Designing a minibinder against rubrerythrin

A tyrosine midway along a helix is the centrepiece of this site on rubrerythrin from Bacillaceae. More tyrosines flank it on neighbouring turns, forming an aromatic ridge. The binder is a small protein of 64 residues with three helices.

Target sequence: MYYVNPNSYNQLYRVYEGTYKQVSQAILEAIKGEAAAINFYSRLVKEAPNAKHKKDIAHALEDEKVHLQQFIQLFTTLTGKQPTYQVMQTQYSSYKEGLERAYEDELEAYEDYRNAYLLTQNLAVRDVFFRAMTDEIEHAIRFGFLRSSLS

Starting binder sequence: QSFLAMSREEQKRYVMRAFRAFIKKREEDEDFSDSDDFVSFLRSLGMSDEDIAAAMEVMGELFQ

In silico complex, binder last:
């Protein structure tokens, strides 16, 4: 073990505290987004016009439930606290609009999760965000295809 | 048991608890105190300079 001068310790602590705050906030935002998506897709799947639409929406819905569980576990492990949040209800006026909104939401989540993945070298955090971001881009493809299949 | 004698997983848990305790202490104090920096906090828990250096390496694994 090498000696590290006191200035290096102070600099390292400030960097690590900064990363901790950014990562914990990113996880909390992910929890909010996943909870909102579960609420949204639970309603949207009931409006599916056929088996293909139902299957794809249900696939995304089940993935979001897993993501929510994983983000909550990550948050409590990192912060020692339970997350507090309200579940936002996504508003839409038609099934077509619902699919378009889901498509846009999934693209935004993909980008947000990629940014969170890049914040840290913590493998447990990176693994959760990597799974989530790769699922979200897959979901965007599913919703885009479903929307394009309608007139 | 000294910090260096802990397993890696024990060291991670210890560092996480110390880190969170320090943040909570800072959040609850309205005024700054002479013990505001994390290294001084670890010393106040009885950690040697060698223990502190090892703890900062564990901090890097957790938060880098």
């Amino acid at each position: 073990m090498y000696y590290v001068n006191p200035n290096s310790y102070n600099q390292l602590y400030r960097v690590y505290e900064g990363t901790y705050k950014q990562v914990s906030q990113a996880i909390l935002e992910a929890i909010k987004g996943e909870a909102a998506a579960i609420n949204f897709y639970s309603r949207l799947v009931k409006e599916a016009p056929n088996a293909k639409h139902k299957k794809d929406i249900a696939h995304a819905l089940e993935d979001e439930k897993v993501h929510l569980q994983q983000f909550i576990q990550l948050f409590t492990t990192l912060t020692g606290k339970q997350p507090t949040y309200q579940v936002m209800q996504t508003q839409y006026s038609s099934y077509k609009e619902g699919l378009e909104r889901a498509y846009e939401d999934e693209l935004e989540a993909y980008e947000d999760y990629r940014n969170a993945y890049l914040l840290t070298q913590n493998l447990a955090v990176r693994d959760v965000f990597f799974r989530a971001m790769t699922d979200e881009i897959e979901h965007a493809i599913r919703f885009g295809f479903l929307r394009s299949s309608l007139s | 048991q000294s910090f260096l004698a802990m397993s890696r997983e024990e060291q991670k848990r210890y560092v996480m608890r110390a880190f969170r305790a320090f943040i909570k202490k800072r959040e609850e104090d309205e005024d700054f105190s002479d013990s505001d920096d994390f290294v001084s906090f670890l010393r106040s828990l009885g950690m040697s300079d060698e223990d502190i250096a090892a703890a900062m390496e564990v901090m890097g694994e957790l938060f880098q």

That central tyrosine is target Y13, and at the start it is surrounded by binder F19, F22, F38, M56 and M59. Toward one end of the ridge, binder V39, I52 and M56 meet target Y9. Toward the other, binder F63 lies against target Y16 and Y20. Binder R20 forms hydrogen bonds with the target backbone, and binder R26 makes a salt bridge with target E17.

All structures and binding effects here are computed, not measured, and may be mistaken. Each mutant is made from, and compared with, the working design, meaning the best one so far.

1. F22M, in helix 1, greatly reduces predicted binding. The original phenylalanine rests against target Y13, whereas the mutant cannot be placed on the target with confidence. Methionine is also hydrophobic, but it is flexible and has no flat face, so the likely loss is the fit of one aromatic ring against another. F22 stays.

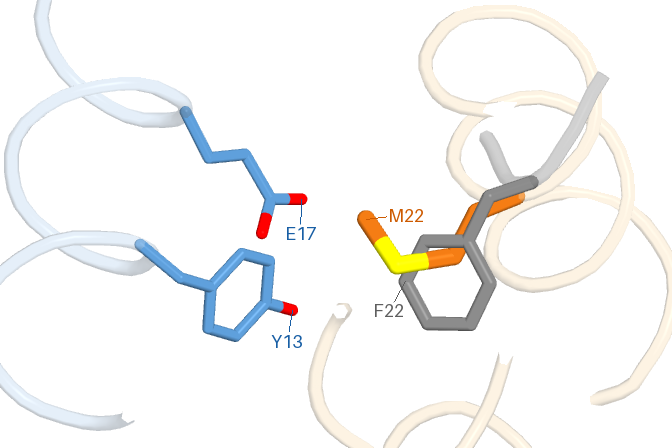
F22M beside target Y13 and E17, with the old side chain in gray, the new one in orange and target residues in blue. Dashes in these pictures mark polar contacts in a single prediction; the text follows the consensus of the predictions, so the two can differ.

2. With M56V, in helix 3, predicted binding is sharply reduced. Methionine reaches target Y9, L12 and Y13, and no reliable complex emerges once it is replaced. Valine is shorter and branches next to the backbone, which also suits a helix less well. It probably cannot fill the space among these residues, and the edit is dropped.

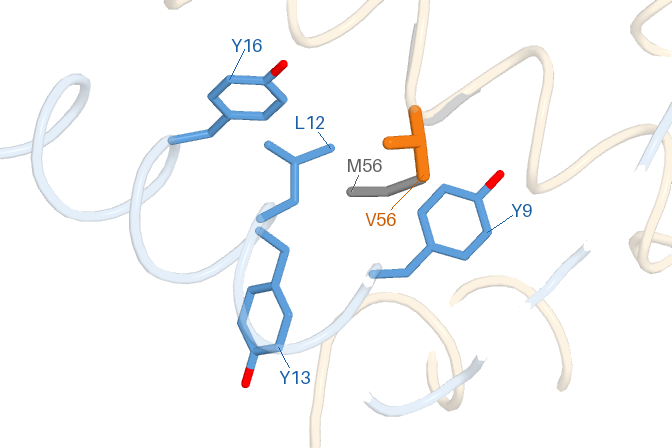
M56V with target Y9, L12, Y13 and Y16.

3. V15L and K25R in helix 1, together with S35D in a loop, reduce predicted binding by a wide margin. None of the original residues touches the target consistently, and the mutant's placement is uncertain, so the contacts do not explain the result. An effect on the binder's own fold is possible, but no single edit can be blamed. None is kept.

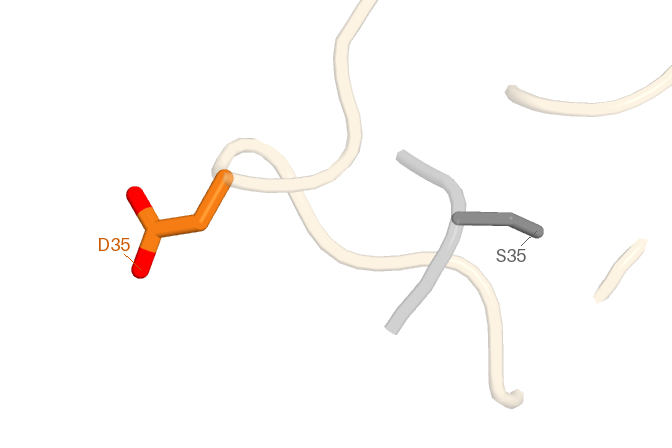
S35D, overlaid on the working design's pose.

4. F63I, near the end of helix 3, leaves predicted binding much reduced. The phenylalanine ring spans target Y16 and Y20, while the isoleucine mutant has no dependable bound arrangement. A smaller, branched side chain presumably covers these tyrosines poorly, even though it is strongly hydrophobic. The working design retains F63.

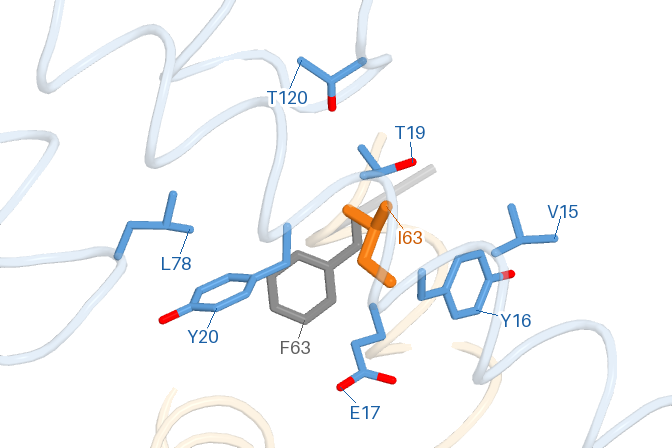
F63I, overlaid on the working design's pose, near target Y16, T19, Y20 and L78.

5. For R20Y, in helix 1, predicted binding is strongly reduced. Arginine hydrogen-bonds to the backbone of target T77 and L78 and lies along T79 and G80, where a target helix ends. Such helix ends expose carbonyl oxygens, which suit a long, positively charged hydrogen-bond donor. Tyrosine probably cannot provide the same cap, although the mutant's structure is too uncertain to show this. R20 stays.

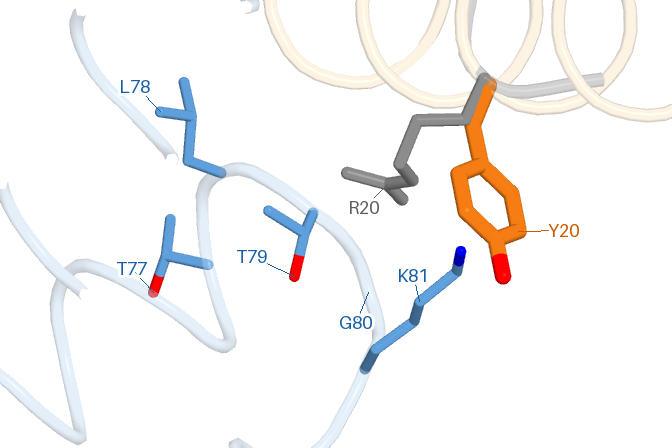
R20Y, overlaid on the working design's pose, beside target T77, L78, T79, G80 and K81.

6. M56F improves predicted binding. Phenylalanine touches the same target residues as methionine did: Y9, L12 and Y13. New contacts appear elsewhere, between binder V39 and target P6, binder E50 and target Y2, and binder I52 and target V4. The broad, rigid ring may fill this hydrophobic patch more fully and help seat the binder against the target's N-terminal stretch, which would also fit the loss with the smaller valine. This mutant becomes the working design.

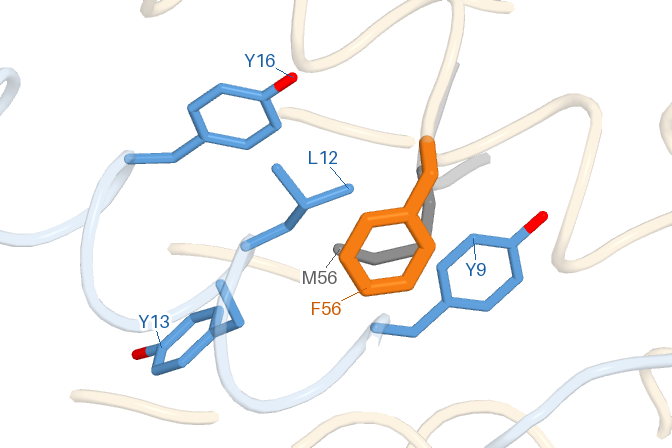
M56F among target Y9, L12, Y13 and Y16.

7. Combining I23V, R43Y and F56V, one edit in each helix, greatly reduces predicted binding. Beforehand, binder I23 leans on target Y20, R43 only grazes target V4, and F56 covers target Y9, L12 and Y13. Afterward there is no trustworthy complex to inspect. Valine at position 56 is the natural suspect, given mutant 2, but the other edits may contribute. The set is discarded.

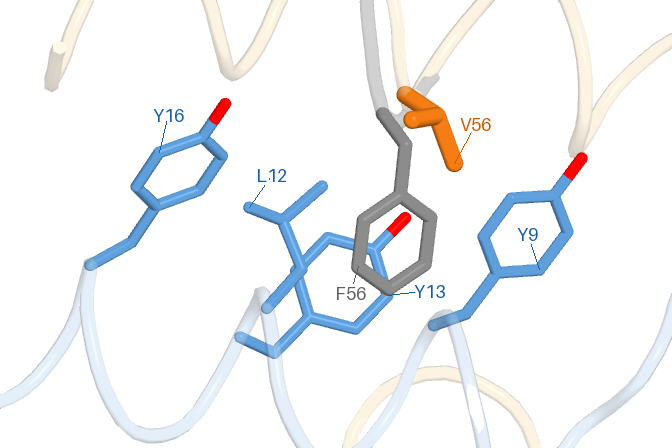
F56V with target Y9, L12, Y13 and Y16.

8. After F63L, predicted binding is heavily reduced. In the working design, F63 contacts target Y16 and Y20 and makes a backbone hydrogen bond with target T19. The mutant finds no well-defined position. Leucine suits helices better than isoleucine does, so their shared result suggests that the ring's size and shape matter more than helix stability. F63 is retained.

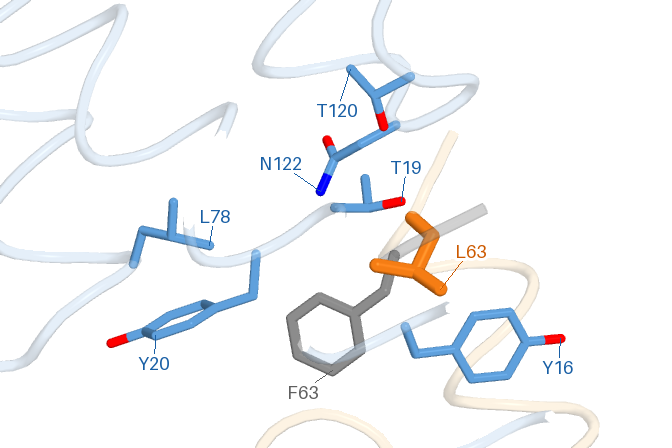
F63L, overlaid on the working design's pose, near target Y16, T19, Y20 and L78.

9. With M59L, in helix 3, predicted binding is improved. Leucine keeps methionine's contact with target Y16, and the differences lie elsewhere. Binder F63 now also nestles against target T19 and L78. Target K21 gains a salt bridge with binder E27 and is no longer close to the positive charge of binder R26. The less flexible leucine may settle the binder into a more favorable position. M59L joins M56F in the working design.

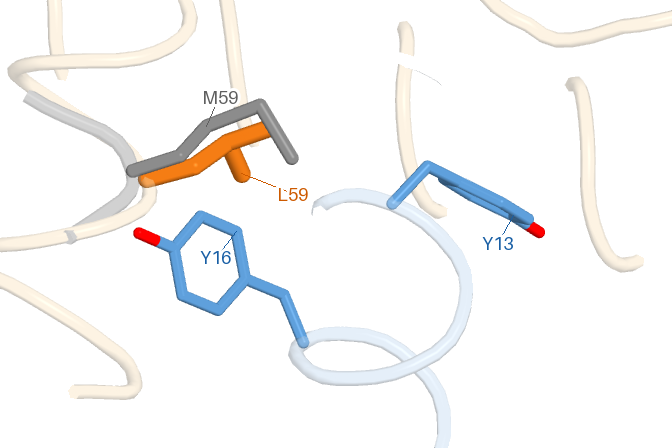
M59L beside target Y13 and Y16.

10. F19M in helix 1, with L62Q and F63Y in helix 3, sharply reduces predicted binding. Binder F19 normally lies among target Y13, Y16, E17 and Y20, L62 makes a backbone hydrogen bond with target N122, and F63 fits against target Y16, T19, Y20 and L78. The mutant gives no credible bound structure. An added hydroxyl might be hard to accommodate at position 63, but the edits cannot be separated here. The working design stands.

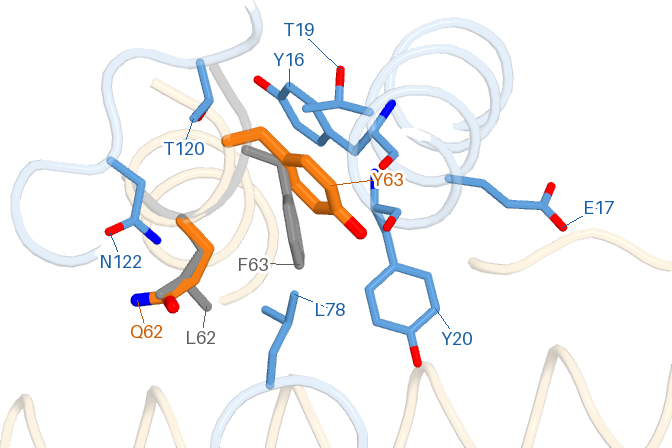
F63Y and L62Q, overlaid on the working design's pose, near target Y16, T19, Y20, L78 and N122.

11. E50D, in helix 3, leaves predicted binding essentially unchanged. Glutamate rests against target Y2, while the shorter aspartate keeps the charge and only brushes target M1. The contact with Y2 therefore seems to contribute little, perhaps because it lies at the tip of the target chain. E50 stays.

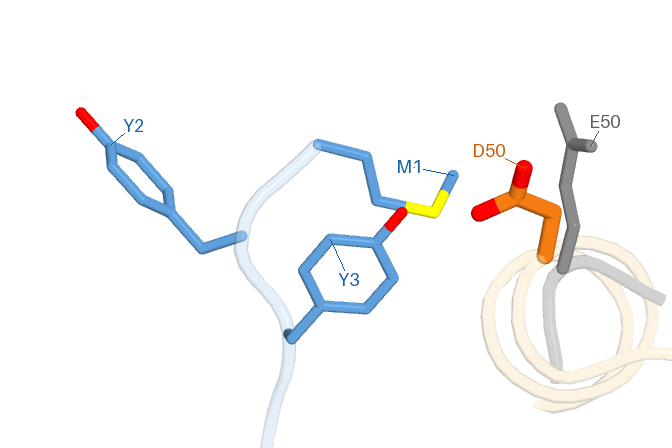
E50D near target M1, Y2 and Y3.

12. When R26W in helix 1 is combined with A53V and G60F in helix 3, predicted binding is greatly reduced. In the working design, R26 pairs with target E17, A53 sits against target Y2 and Y9, and G60 lies just within reach of target Y16. The mutant cannot be positioned reliably. Added bulk could crowd the interface, and tryptophan cannot form a salt bridge, but the cause is unresolved. None of these edits is carried forward.

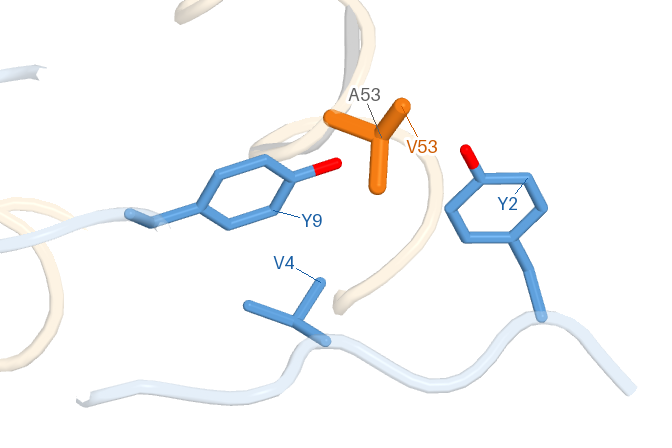
A53V, overlaid on the working design's pose, with target Y2, V4 and Y9.

13. With G60E, predicted binding is about the same. Like glycine, glutamate makes only glancing contact with target Y16. Position 60 thus appears to have room for a flexible, charged side chain, though this does not tell us whether a rigid phenylalanine fits. The working design keeps G60.

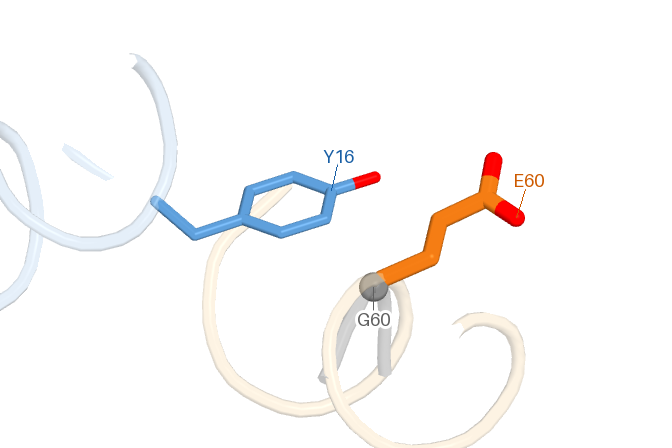
G60E beside target Y16.

14. E61K, a charge reversal in helix 3, leaves predicted binding effectively unchanged. Either side chain merely skims target N122. Tolerance of opposite charges suggests that this position faces mostly solvent, and the edit is not adopted.

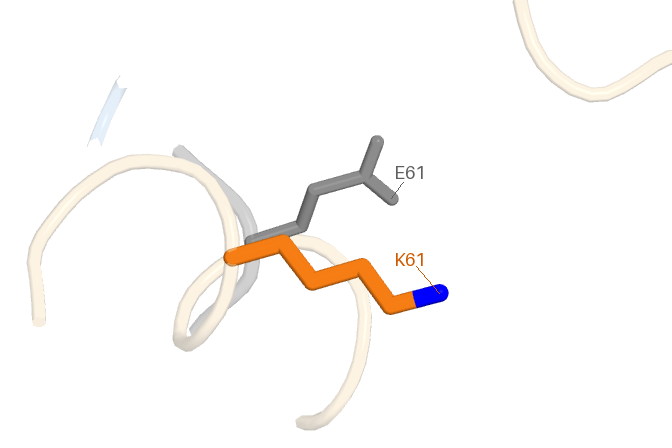
A close-up of E61K on the binder.

15. Together, M16L, F19M and R26E, all in helix 1, improve predicted binding. Binder M16 touched target Y20, whereas L16 meets target L78. Binder M19 keeps the former ring's contacts with target Y13, Y16 and Y20, but not E17. Binder E26 forms a salt bridge with target R14, while target E17, the old partner at this position, becomes a nearby like charge. Elsewhere, binder R20 gains contact with target G80, and binder E27 loses its bridge to target K21.

The new packing and pairing apparently outweigh these costs, although no edit can take the credit alone. F19M also appears in mutant 10, a reminder that a combination's result is not a verdict on each of its edits. All three enter the working design.

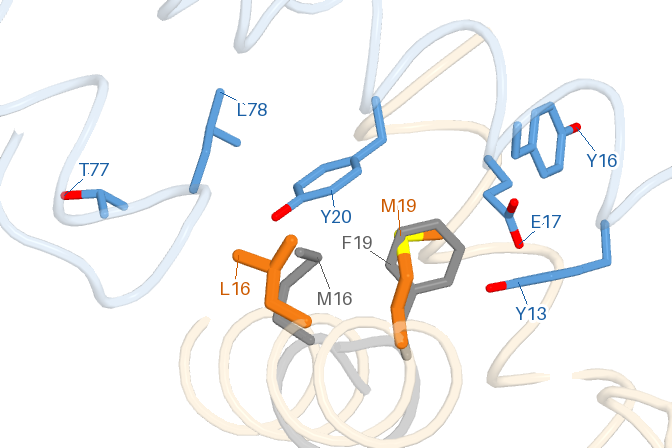
F19M and M16L with target Y13, Y16, E17, Y20, T77 and L78.

16. S35E makes no appreciable difference to predicted binding. Neither serine nor glutamate holds a lasting contact with the target from this loop. Negative charge seems acceptable here, at least in this background, so charge alone at position 35 is an unlikely explanation for mutant 3. S35 stays.

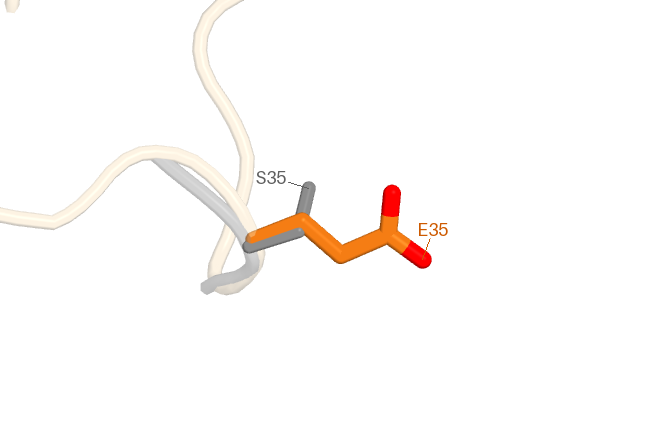
A close-up of S35E on the binder.

17. With F22W, predicted binding is roughly unchanged. Tryptophan lies against target Y13, as phenylalanine does. Set beside the large loss with methionine, this suggests that an aromatic face matters here and that a larger one adds little. F22 is kept.

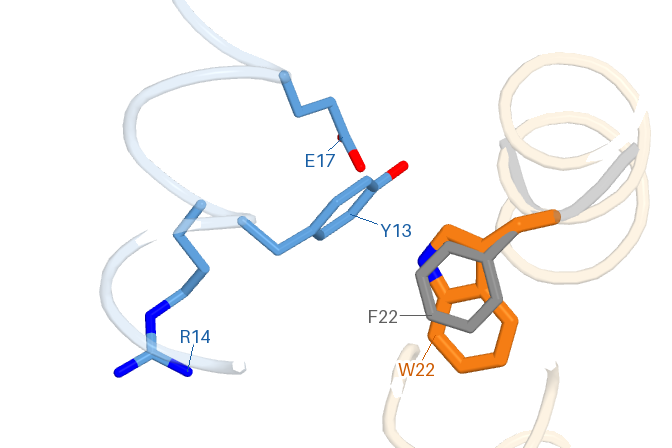
F22W beside target Y13, R14 and E17.

The best design overall is mutant 15, which carries M16L, F19M, R26E, M56F and M59L. Its predicted binding is greatly improved over the start, and its interface is modelled with confidence.

Final binder sequence: QSFLAMSREEQKRYVLRAMRAFIKKEEEDEDFSDSDDFVSFLRSLGMSDEDIAAAFEVLGELFQ

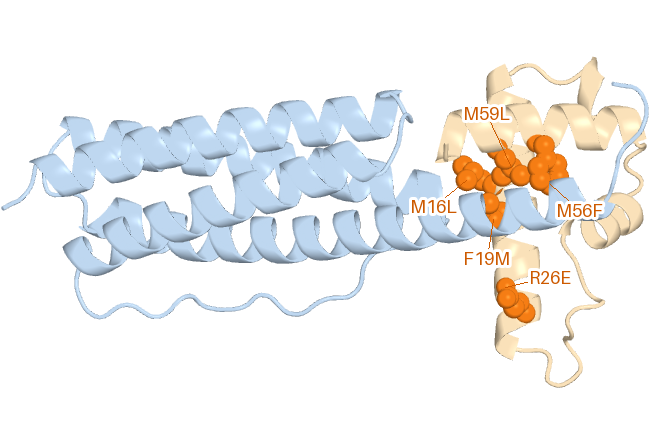
The whole final complex, with the target in pale blue, the binder in pale orange and the side chains that differ from the start as orange spheres.

The predictions favor a binder that covers the target's tyrosine ridge with well-fitted hydrophobic side chains. They call for an aromatic ring at binder position 22 against target Y13, phenylalanine at 56 against target Y9, L12 and Y13, and phenylalanine at 63 against target Y16, T19, Y20 and L78. Leucine is preferred to methionine at binder position 59, beside target Y16. Binder L16, M19 and E26 are favored as a set, with the glutamate paired to target R14.

Around this core, the predictions favor arginine at binder position 20, bonding to the backbone of target L78 and T79. The final model also has hydrogen bonds from binder residues 37 to 39 to target N10, and from the binder's tail to target T120, Q121 and N122, though no mutant tests these in isolation. The single edits at binder positions 35, 50, 60 and 61 offer no predicted gain. The choices to avoid are methionine at 22, tyrosine at 20, valine at 56, and leucine or isoleucine at 63. In these models, being hydrophobic is not enough: a side chain also needs the reach and shape to fit its part of the ridge.